# A nanobody against a CENP-V/GFA domain from Coleophoma

The site on this CENP-V/GFA domain-containing protein from Coleophoma posed a problem of mixed chemistry. Aliphatic, aromatic and methionine side chains lay among polar loops and charged residues. A binder had to cover the greasy parts without burying polar groups that it could not partner.

Target sequence: MSSAKAITGSCLCGSVKYVVNGDPVMQVLCHCITCKKASGSTFMANTLYKSDQIKITAGEASIKKYTDTTPSSGAVAHRSFCTECGSPLFITNSNHPENTAVTRGSVDQEPDAAAWAPQMEFYCKRRDAWLGDAAGADPEKRFPELF

Starting nanobody (VHH): QVQLVESGGGLVQAGDSLRLSCAASGRIDSIYPIAWFRQAPGKEREFVAAIYWSSGHTYYADSVRGRFTISKDNAKNTVNLRMNSLKSEDTAIYYCAALVSRKRTKGGTRDFKVYWGQGTQVTVSS

Computed backbone of the complex, before any changes:
């Protein structure tokens, strides 16, 4: 089996399980305020997939979406999380229903075994200084806000 | 493999309108979005507006929302930025940029490249 094409993920308590098939669209870090709050971290690491690459294999009833209408563009962000343990799992945007971001932290495979690296960073005006220049995406792909 | 050429910059007065154009050529079928950025002297480059090539969805920085409109012309492979109600703080070099998604052969991880145009100066005088 290809180690680069199929991954599995789960929430902290294990109630929700999913599988992702195929190559990602994009691997990103986001430093925006809502990603920081949703993750409880200084950034959120996400892998963007086409929505049809993701299959919930257990615990779909334990998934709840928080609907964020903050964007003035009219876009609606949906943040899916496990109701039992709070683990953030998926993010979608109403303007791009064909894509779903999967939280890197919910992936079961070990980081050292994976070739995962961020290709881009968004909202770098909020990037914590301690991260320095050597960590993250190439500097040319670090954007102050969006692309 | 993707070339971007901006045009339409110039000197205008506050309150005026201006239209920037970005002509895309080369492997344009692999473009994900095209965006406008701007950089004023002594400041960081900032996002202005983006349009997703296939879907047509648009995004705007808060500072320009309601005043600027990004649109595309598929027949000419151009992206336009109509700038209304210009202010002195809009003075900047405006850059067109394209994010190009390329699949690696044999099902590998996607690759991305950012192409930048040369920039066009917009100066808004009081």
């Amino acid at each position: 089996m290809s180690s680069a094409k199929a991954i599995t993920g789960s929430c902290l308590c294990g109630s929700v399980k999913y599988v992702v098939n195929g190559d990602p669209v994009m691997q990103v870090l986001c430093h925006c305020i809502t990603c920081k709050k949703a993750s409880g971290s200084t950034f959120m690491a996400n892998t963007l997939y086409k929505s049809d690459q993701i299959k919930i294999t257990a615990g779909e009833a334990s998934i709840k979406k928080y609907t964020d209408t903050t964007p003035s563009s009219g876009a609606v962000a949906h943040r899916s999380f496990c109701t039992e343990c709070g683990s953030p799992l998926f993010i979608t945007n109403s303007n791009h229903p064909e894509n779903t971001a999967v939280t890197r932290g919910s992936v079961d495979q070990e980081p050292d075994a994976a070739a995962w690296a961020p290709q881009m960073e968004f909202y770098c005006k909020r990037r914590d200084a301690w991260l320095g220049d050597a960590a993250g995406a190439d500097p040319e792909k670090r954007f102050p806000e969006l692309f | 493999q993707v070339q971007l050429v901006e045009s339409g910059g110039g000197l205008v007065q506050a309150g005026d309108s201006l239209r920037l154009s970005c002509a895309a050529s080369g492997r344009i079928d692999s473009i994900y979005p095209i965006a406008w950025f701007r950089q004023a002297p002594g400041k960081e480059r900032e996002f202005v507006a983006a349009i997703y090539w296939s879907s047509g969805h648009t995004y705007y920085a808060d500072s320009v929302r309601g005043r600027f409109t990004i649109s595309k012309d598929n027949a000419k492979n151009t992206v336009n930025l109509r700038m209304n109600s210009l202010k002195s703080e809009d003075t900047a070099i405006y850059y067109c940029a394209a994010l190009v998604s390329r699949k690696r052969t044999k099902g590998g991880t996607r690759d991305f490249k950012v192409y930048w145009g040369q920039g066009t100066q917009v100066t808004v005088s009081s």

All structures, and every verdict on whether binding rose, fell or held, came from computation rather than measurement. Residues are numbered sequentially along each chain, not by an antibody scheme. Mutations are always in the binder, and each mutant was built on and compared with the reference, the best design up to that point.

In the starting model, the binder's P33, A35, F37, F47, A97, L99 and V114 surrounded the target's last residue, F147. CDR2 lay against the target's N95 and H96, while CDR3 reached across its V25, M26, Q119 and M120.

## 1. L99G

With L99G, the predicted grip on the target loosened greatly. This CDR3 leucine had rested against the target's M120 and F147, and the mutant could not be placed reliably. Glycine removes the whole side chain, which probably left a hole between those nonpolar partners.

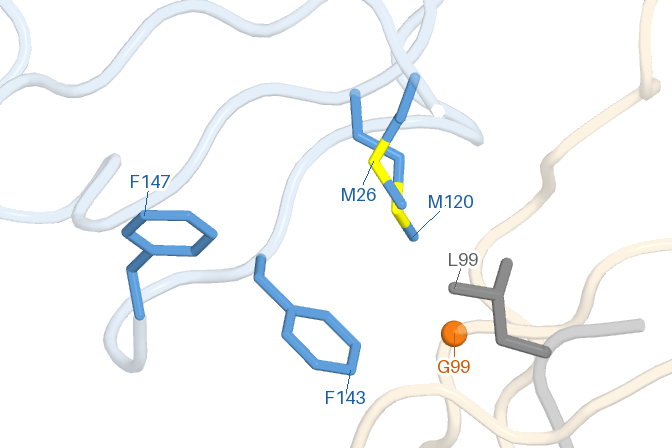
L99G, with the old side chain in gray, the new residue in orange and the target's M26, M120, F143 and F147 in blue. The close-ups each come from a single predicted structure, whose polar contacts are dashed; a bond that most other predictions lack is treated as absent in the text.

## 2. G107E

The G107E complex was predicted to be about as tight as that of the reference. Neither residue at this CDR3 position made steady contact with the target, so the charge presumably stayed in solvent. Elsewhere, the binder's Y59 gained contact with target L146, and its R65 left target S73.

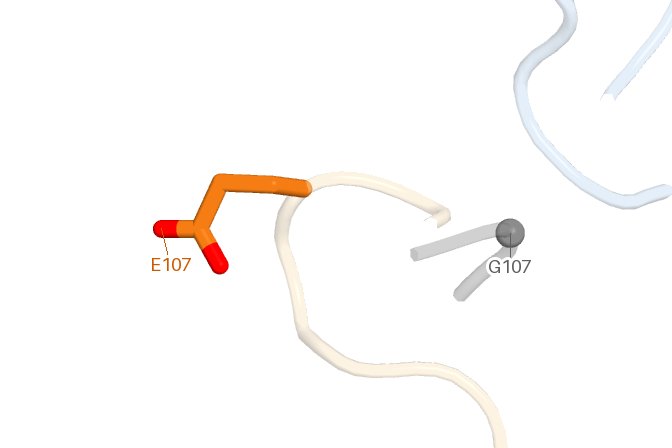
G107E, with the old binder laid onto the new pose and no target residue near enough to draw.

## 3. A98Y

A98Y was predicted to bind far more loosely. The CDR3 alanine had only grazed the target's F147, and the mutant gave no trustworthy complex. Its neighbours A97 and L99 both met that ring, so a bulky tyrosine between them may have distorted the base of the loop.

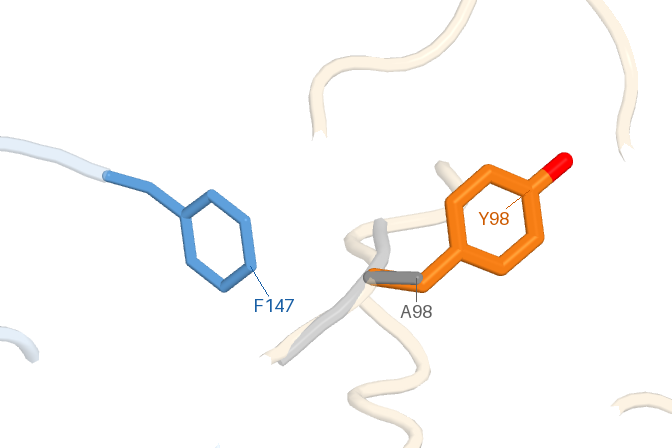
A98Y laid onto the earlier design's pose, with target F147.

## 4. Y32H/L99P/R110S

With Y32H/L99P/R110S in place, the binder was expected to bind much worse. In CDR1, Y32 had covered the target's M26. In CDR3, L99 had met target M120 and F147, while R110 lay on target V25 and hydrogen-bonded through its backbone to target Q119. No dependable pose remained. The loss of L99 was a plausible cause, given mutant 1, but the mutations could not be separated.

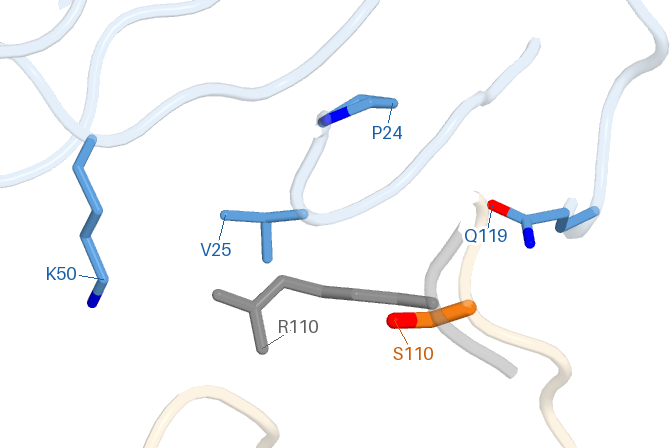
R110S from the triple mutant, with target P24, V25, K50 and Q119.

## 5. T109K

T109K was probably a neutral change for predicted binding. The CDR3 threonine had brushed the target's Q27 and Q119, whereas lysine reached the backbone of target A115 and formed a hydrogen bond. Such an exposed bond may gain little over bonding to water. The binder's Y59 again picked up target L146 as its R65 lost target S73.

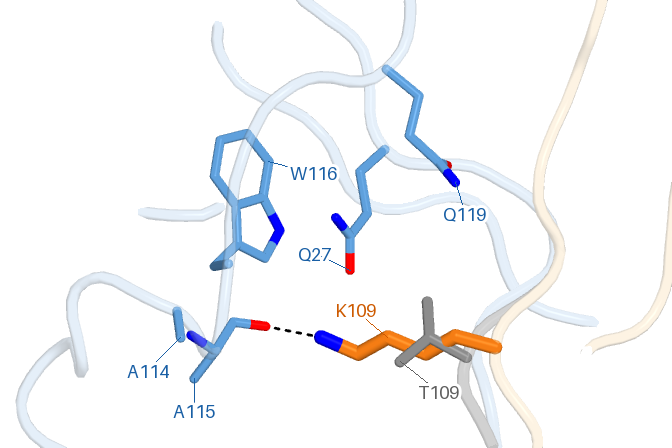
T109K, with target Q27, A114, A115, W116 and Q119.

## 6. T109D

T109D sharply weakened the predicted grip, and no convincing pose emerged. The threonine's slight contacts with target Q27 and Q119 did not explain so large a loss. Since lysine had been tolerated, the trouble may have been a negative charge held close to the backbone, where it would be costly to desolvate.

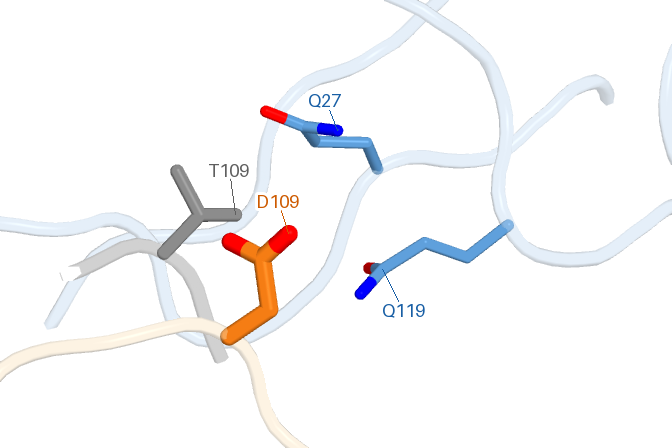
T109D, with target Q27 and Q119.

## 7. S55Y

The S55Y complex was predicted to be far looser than that of the reference. This CDR2 serine had made only glancing contact with the target's H96, and the mutant's position was uncertain. Tyrosine may have crowded that target loop or disturbed CDR2 itself.

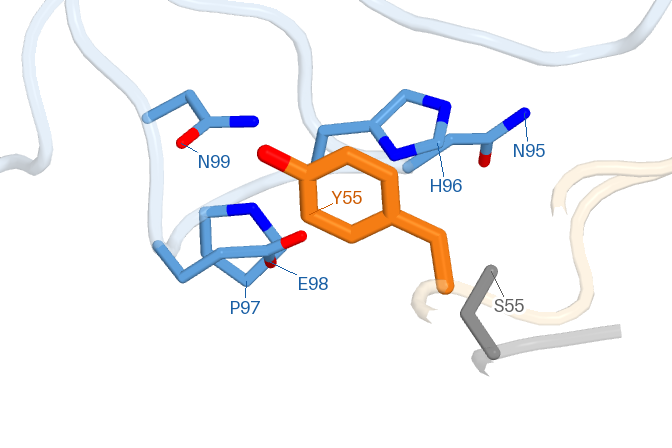
S55Y laid onto the earlier design's pose, with target N95, H96, P97, E98 and N99.

## 8. L99A

L99A was predicted to bind much more weakly and could not be positioned with confidence. Alanine is less flexible than glycine, yet it fared similarly. This suggested that leucine's nonpolar bulk, bridging the target's M120 and F147, was what the position needed.

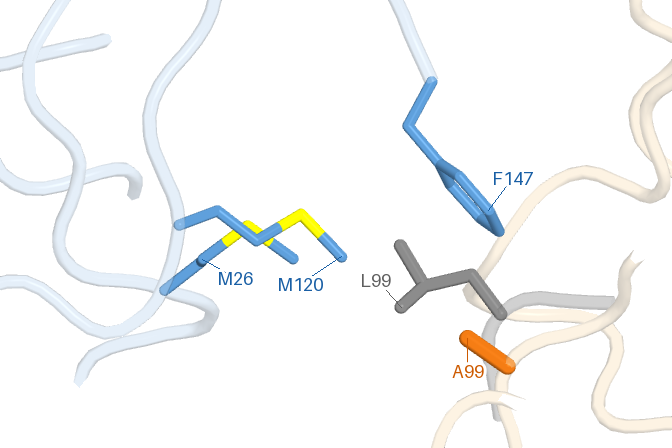
L99A, with target M26, M120 and F147.

## 9. R110Y

Carrying R110Y, the binder was expected to bind far worse, and its pose became unreliable. Arginine had laid its side chain on target V25 and bonded through its backbone to target Q119. Tyrosine has the same backbone, so the likely cause was the lost charge or a rigid ring that fitted poorly.

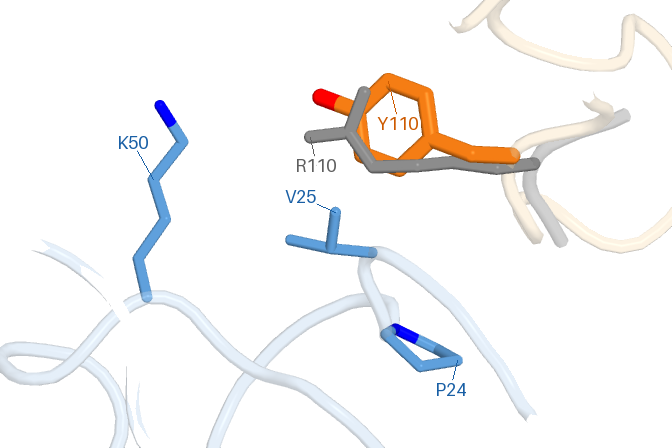
R110Y, with target P24, V25 and K50.

## 10. Y52V/G107R/G108S

Y52V/G107R/G108S was probably a much poorer binder, by prediction, and yielded no credible complex. In CDR2, Y52 had leaned on the target's H96. In CDR3, G107 had no steady partner and G108 only skimmed target D23. Losing the aromatic contact or restricting the glycine pair could each have contributed.

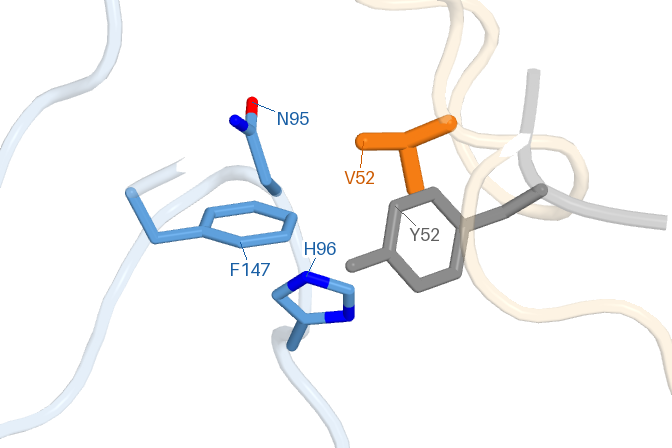
Y52V from the triple mutant, with target N95, H96 and F147.

## 11. Y32W/P33S/Y59F

Y32W/P33S/Y59F tightened the predicted grip. In CDR1, the larger W32 extended from the target's M26 onto V25, and S33 kept proline's contact with target F147. In CDR2, F59 gave up a hydrogen bond to target H96 but lay against target S73, N95, H96 and L146. The binder's F47 lost contact with target F147. Broader nonpolar coverage may have helped, though no single mutation could be credited. This mutant became the reference.

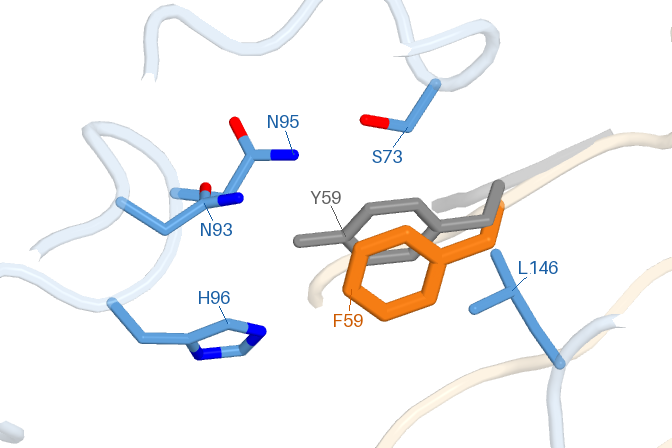
Y59F from the triple mutant, with target S73, N93, N95, H96 and L146.

## 12. T109L

The T109L complex was predicted to be tighter than that of the reference. Where threonine had scarcely reached the target's Q27 and Q119, leucine settled against both and against target P24. It apparently turned a marginal position into a useful contact without bringing a charge to bury. T109L was carried forward.

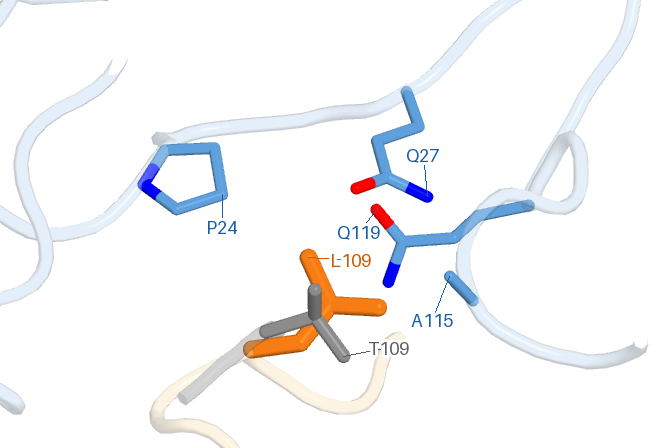
T109L, with target P24, Q27, A115 and Q119.

## 13. V114I

V114I was predicted to bind more loosely. Both residues at this CDR3 position touched the target's F143 and F147, so the contacts alone did not account for the loss. The extra carbon may have overfilled an already snug space, and valine was kept.

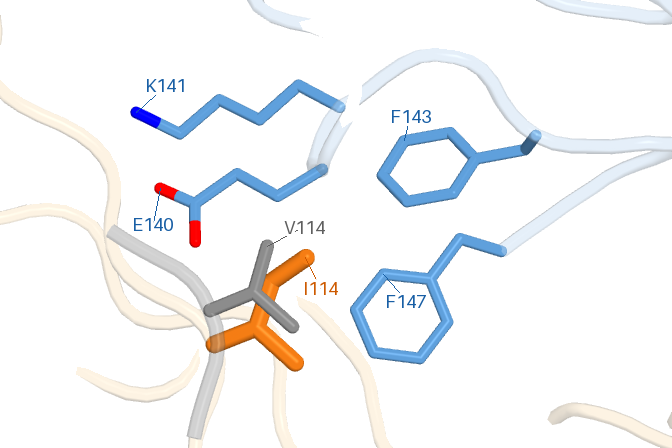
V114I, with target E140, K141, F143 and F147.

## 14. F112W

With F112W, the binder was expected to bind better. Tryptophan kept this CDR3 position's contacts with target M26 and M120 and its backbone hydrogen bond to target K141. It also covered target V25 and hydrogen-bonded to that residue's backbone, although both it and the binder's L109 lost touch with target Q119. An indole offers a broad face together with an NH donor, which probably suited this greasy patch edged by backbone. The mutant became the reference.

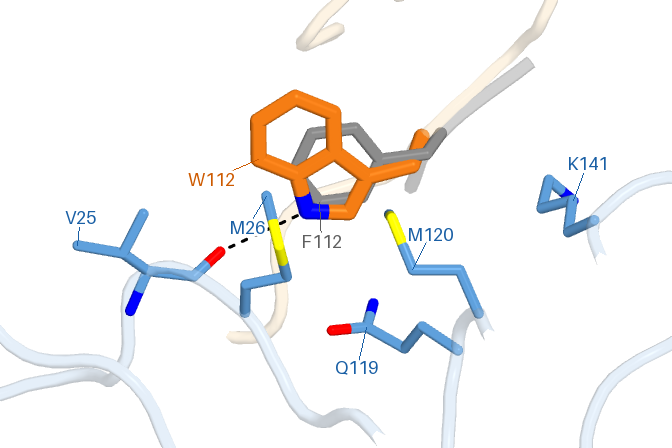
F112W, with target V25, M26, Q119, M120 and K141.

## 15. R104E

R104E was scarcely distinguishable from the reference in predicted binding. The CDR3 arginine had hydrogen-bonded to the backbone of target P24, while glutamate sat near the like-charged target D23. Elsewhere, the binder's F59 gained target A75, and its R65 traded contact with target S72 for a hydrogen bond to the S73 backbone. Those shifts may have compensated, or solvent may have screened the repulsion. Arginine stayed.

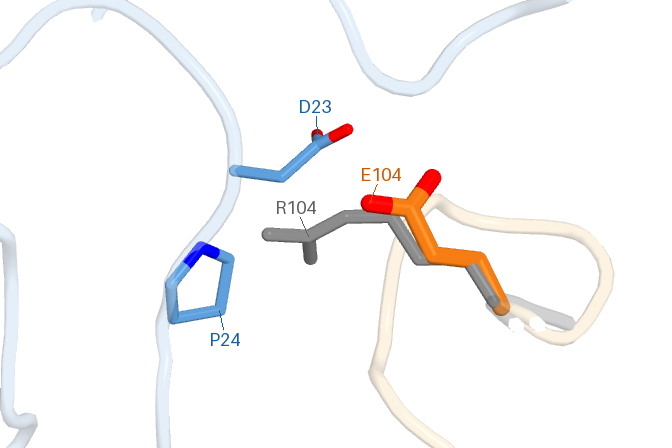
R104E, with target D23 and P24.

## 16. R110K

R110K neither tightened nor loosened the predicted grip appreciably, and was not adopted. Lysine retained the backbone hydrogen bond to target Q119 but dropped the contact with target V25, which thus seemed dispensable. Set beside R110Y, this suggested a preference for a long, flexible, positive side chain.

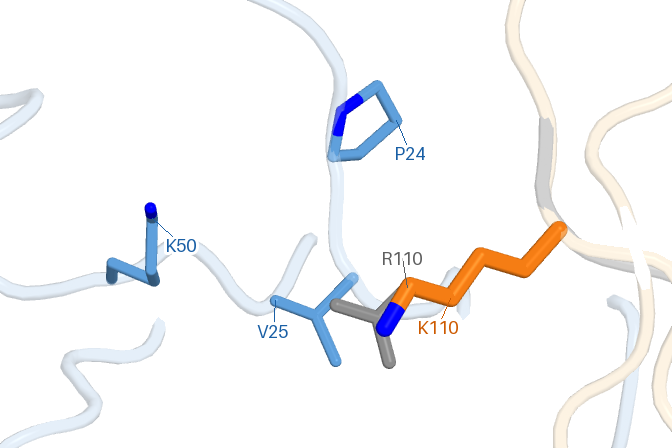
R110K, with target P24, V25 and K50.

## 17. L109H

The L109H complex was predicted to be about as tight as that of the reference. Histidine kept leucine's contacts with target P24 and Q27, and added hydrogen bonds to Q27 and the backbone of target A115. The binder's W112 gained target Q119, while its R65 lost target S72. The new bonds may only have repaid the cost of desolvating the ring. Leucine remained.

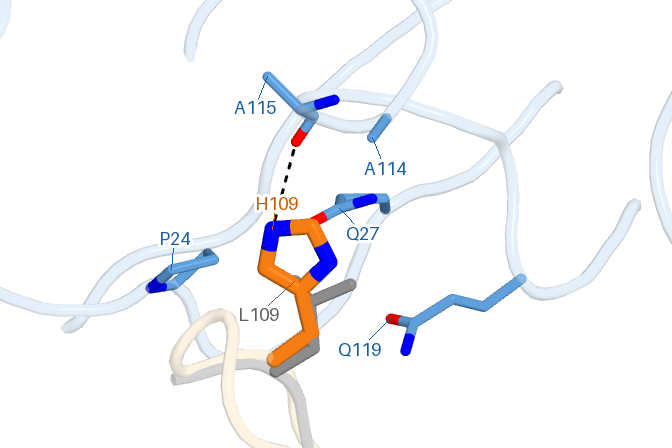
L109H, with target P24, Q27, A114, A115 and Q119.

## 18. F59Y

F59Y was predicted to bind more tightly. Phenylalanine had rested on the target's S73, H96 and L146. The restored tyrosine kept S73 and L146 and hydrogen-bonded to target N95 and H96, so its hydroxyl appeared well matched to this polar loop. The binder's S33 no longer lay against target F147, though it hydrogen-bonded to that residue's backbone in the resulting model.

This mutant became the reference. It also suggested that mutant 11 owed its gain to one or both CDR1 mutations, although the background had changed in between.

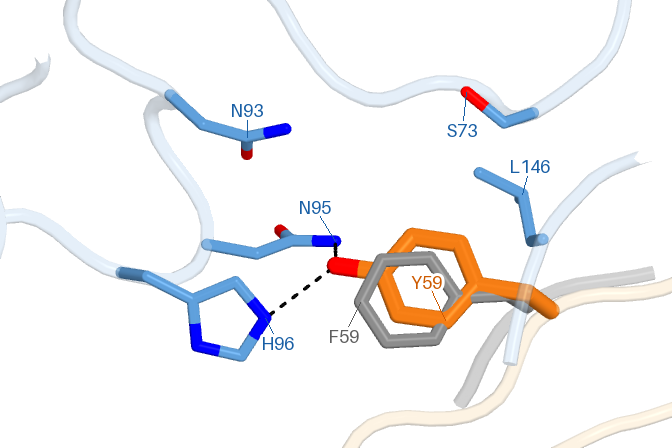
F59Y, with target S73, N93, N95, H96 and L146.

## The final design

The best design overall was mutant 18, which differed from the start by Y32W/P33S/T109L/F112W. It was predicted to bind far better than the starting nanobody, with a confidently modelled interface.

Final sequence: QVQLVESGGGLVQAGDSLRLSCAASGRIDSIWSIAWFRQAPGKEREFVAAIYWSSGHTYYADSVRGRFTISKDNAKNTVNLRMNSLKSEDTAIYYCAALVSRKRTKGGLRDWKVYWGQGTQVTVSS

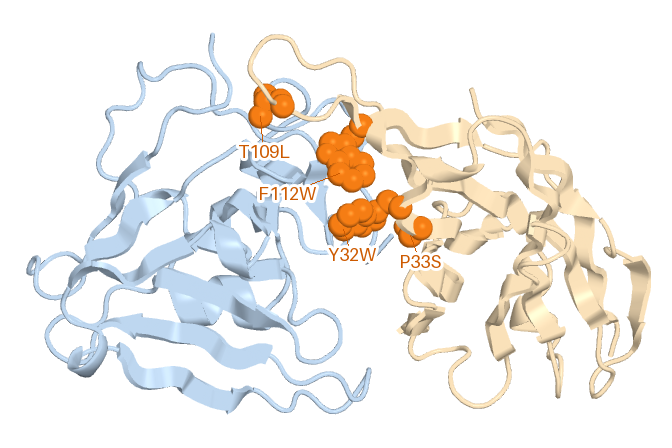
The whole final complex, with the target in pale blue, the binder in pale orange and the side chains that differ from the start as orange spheres.

## What this target wants from a binder

The predictions favored a close-fitting nonpolar pocket for the target's F147, formed by the binder's A35, F37, A97, L99 and V114. Leucine at 99, which also reached target M120, did far better than smaller residues, and valine at 114 did better than isoleucine.

Over the target's V25 and M26, they favored broad aromatics. Tryptophan at binder position 112 supplied both surface and a hydrogen bond. Tryptophan at 32 covered the same patch, though it was introduced only alongside other mutations, including serine at 33. Beside target P24 and Q27, leucine or histidine suited binder position 109. At the target's N95 and H96, the models favored tyrosine at binder position 59, with Y52 and H57 alongside. Binder position 110 accepted arginine or lysine, its backbone bonding to target Q119.

The predictions disfavored shrinking L99, placing aspartate at 109, and putting tyrosine at 55, 98 or 110. Glutamate at 104 or 107 made little difference. Overall, they favored added bulk where it met an available target surface, and polar groups that came with a well-fitted ring.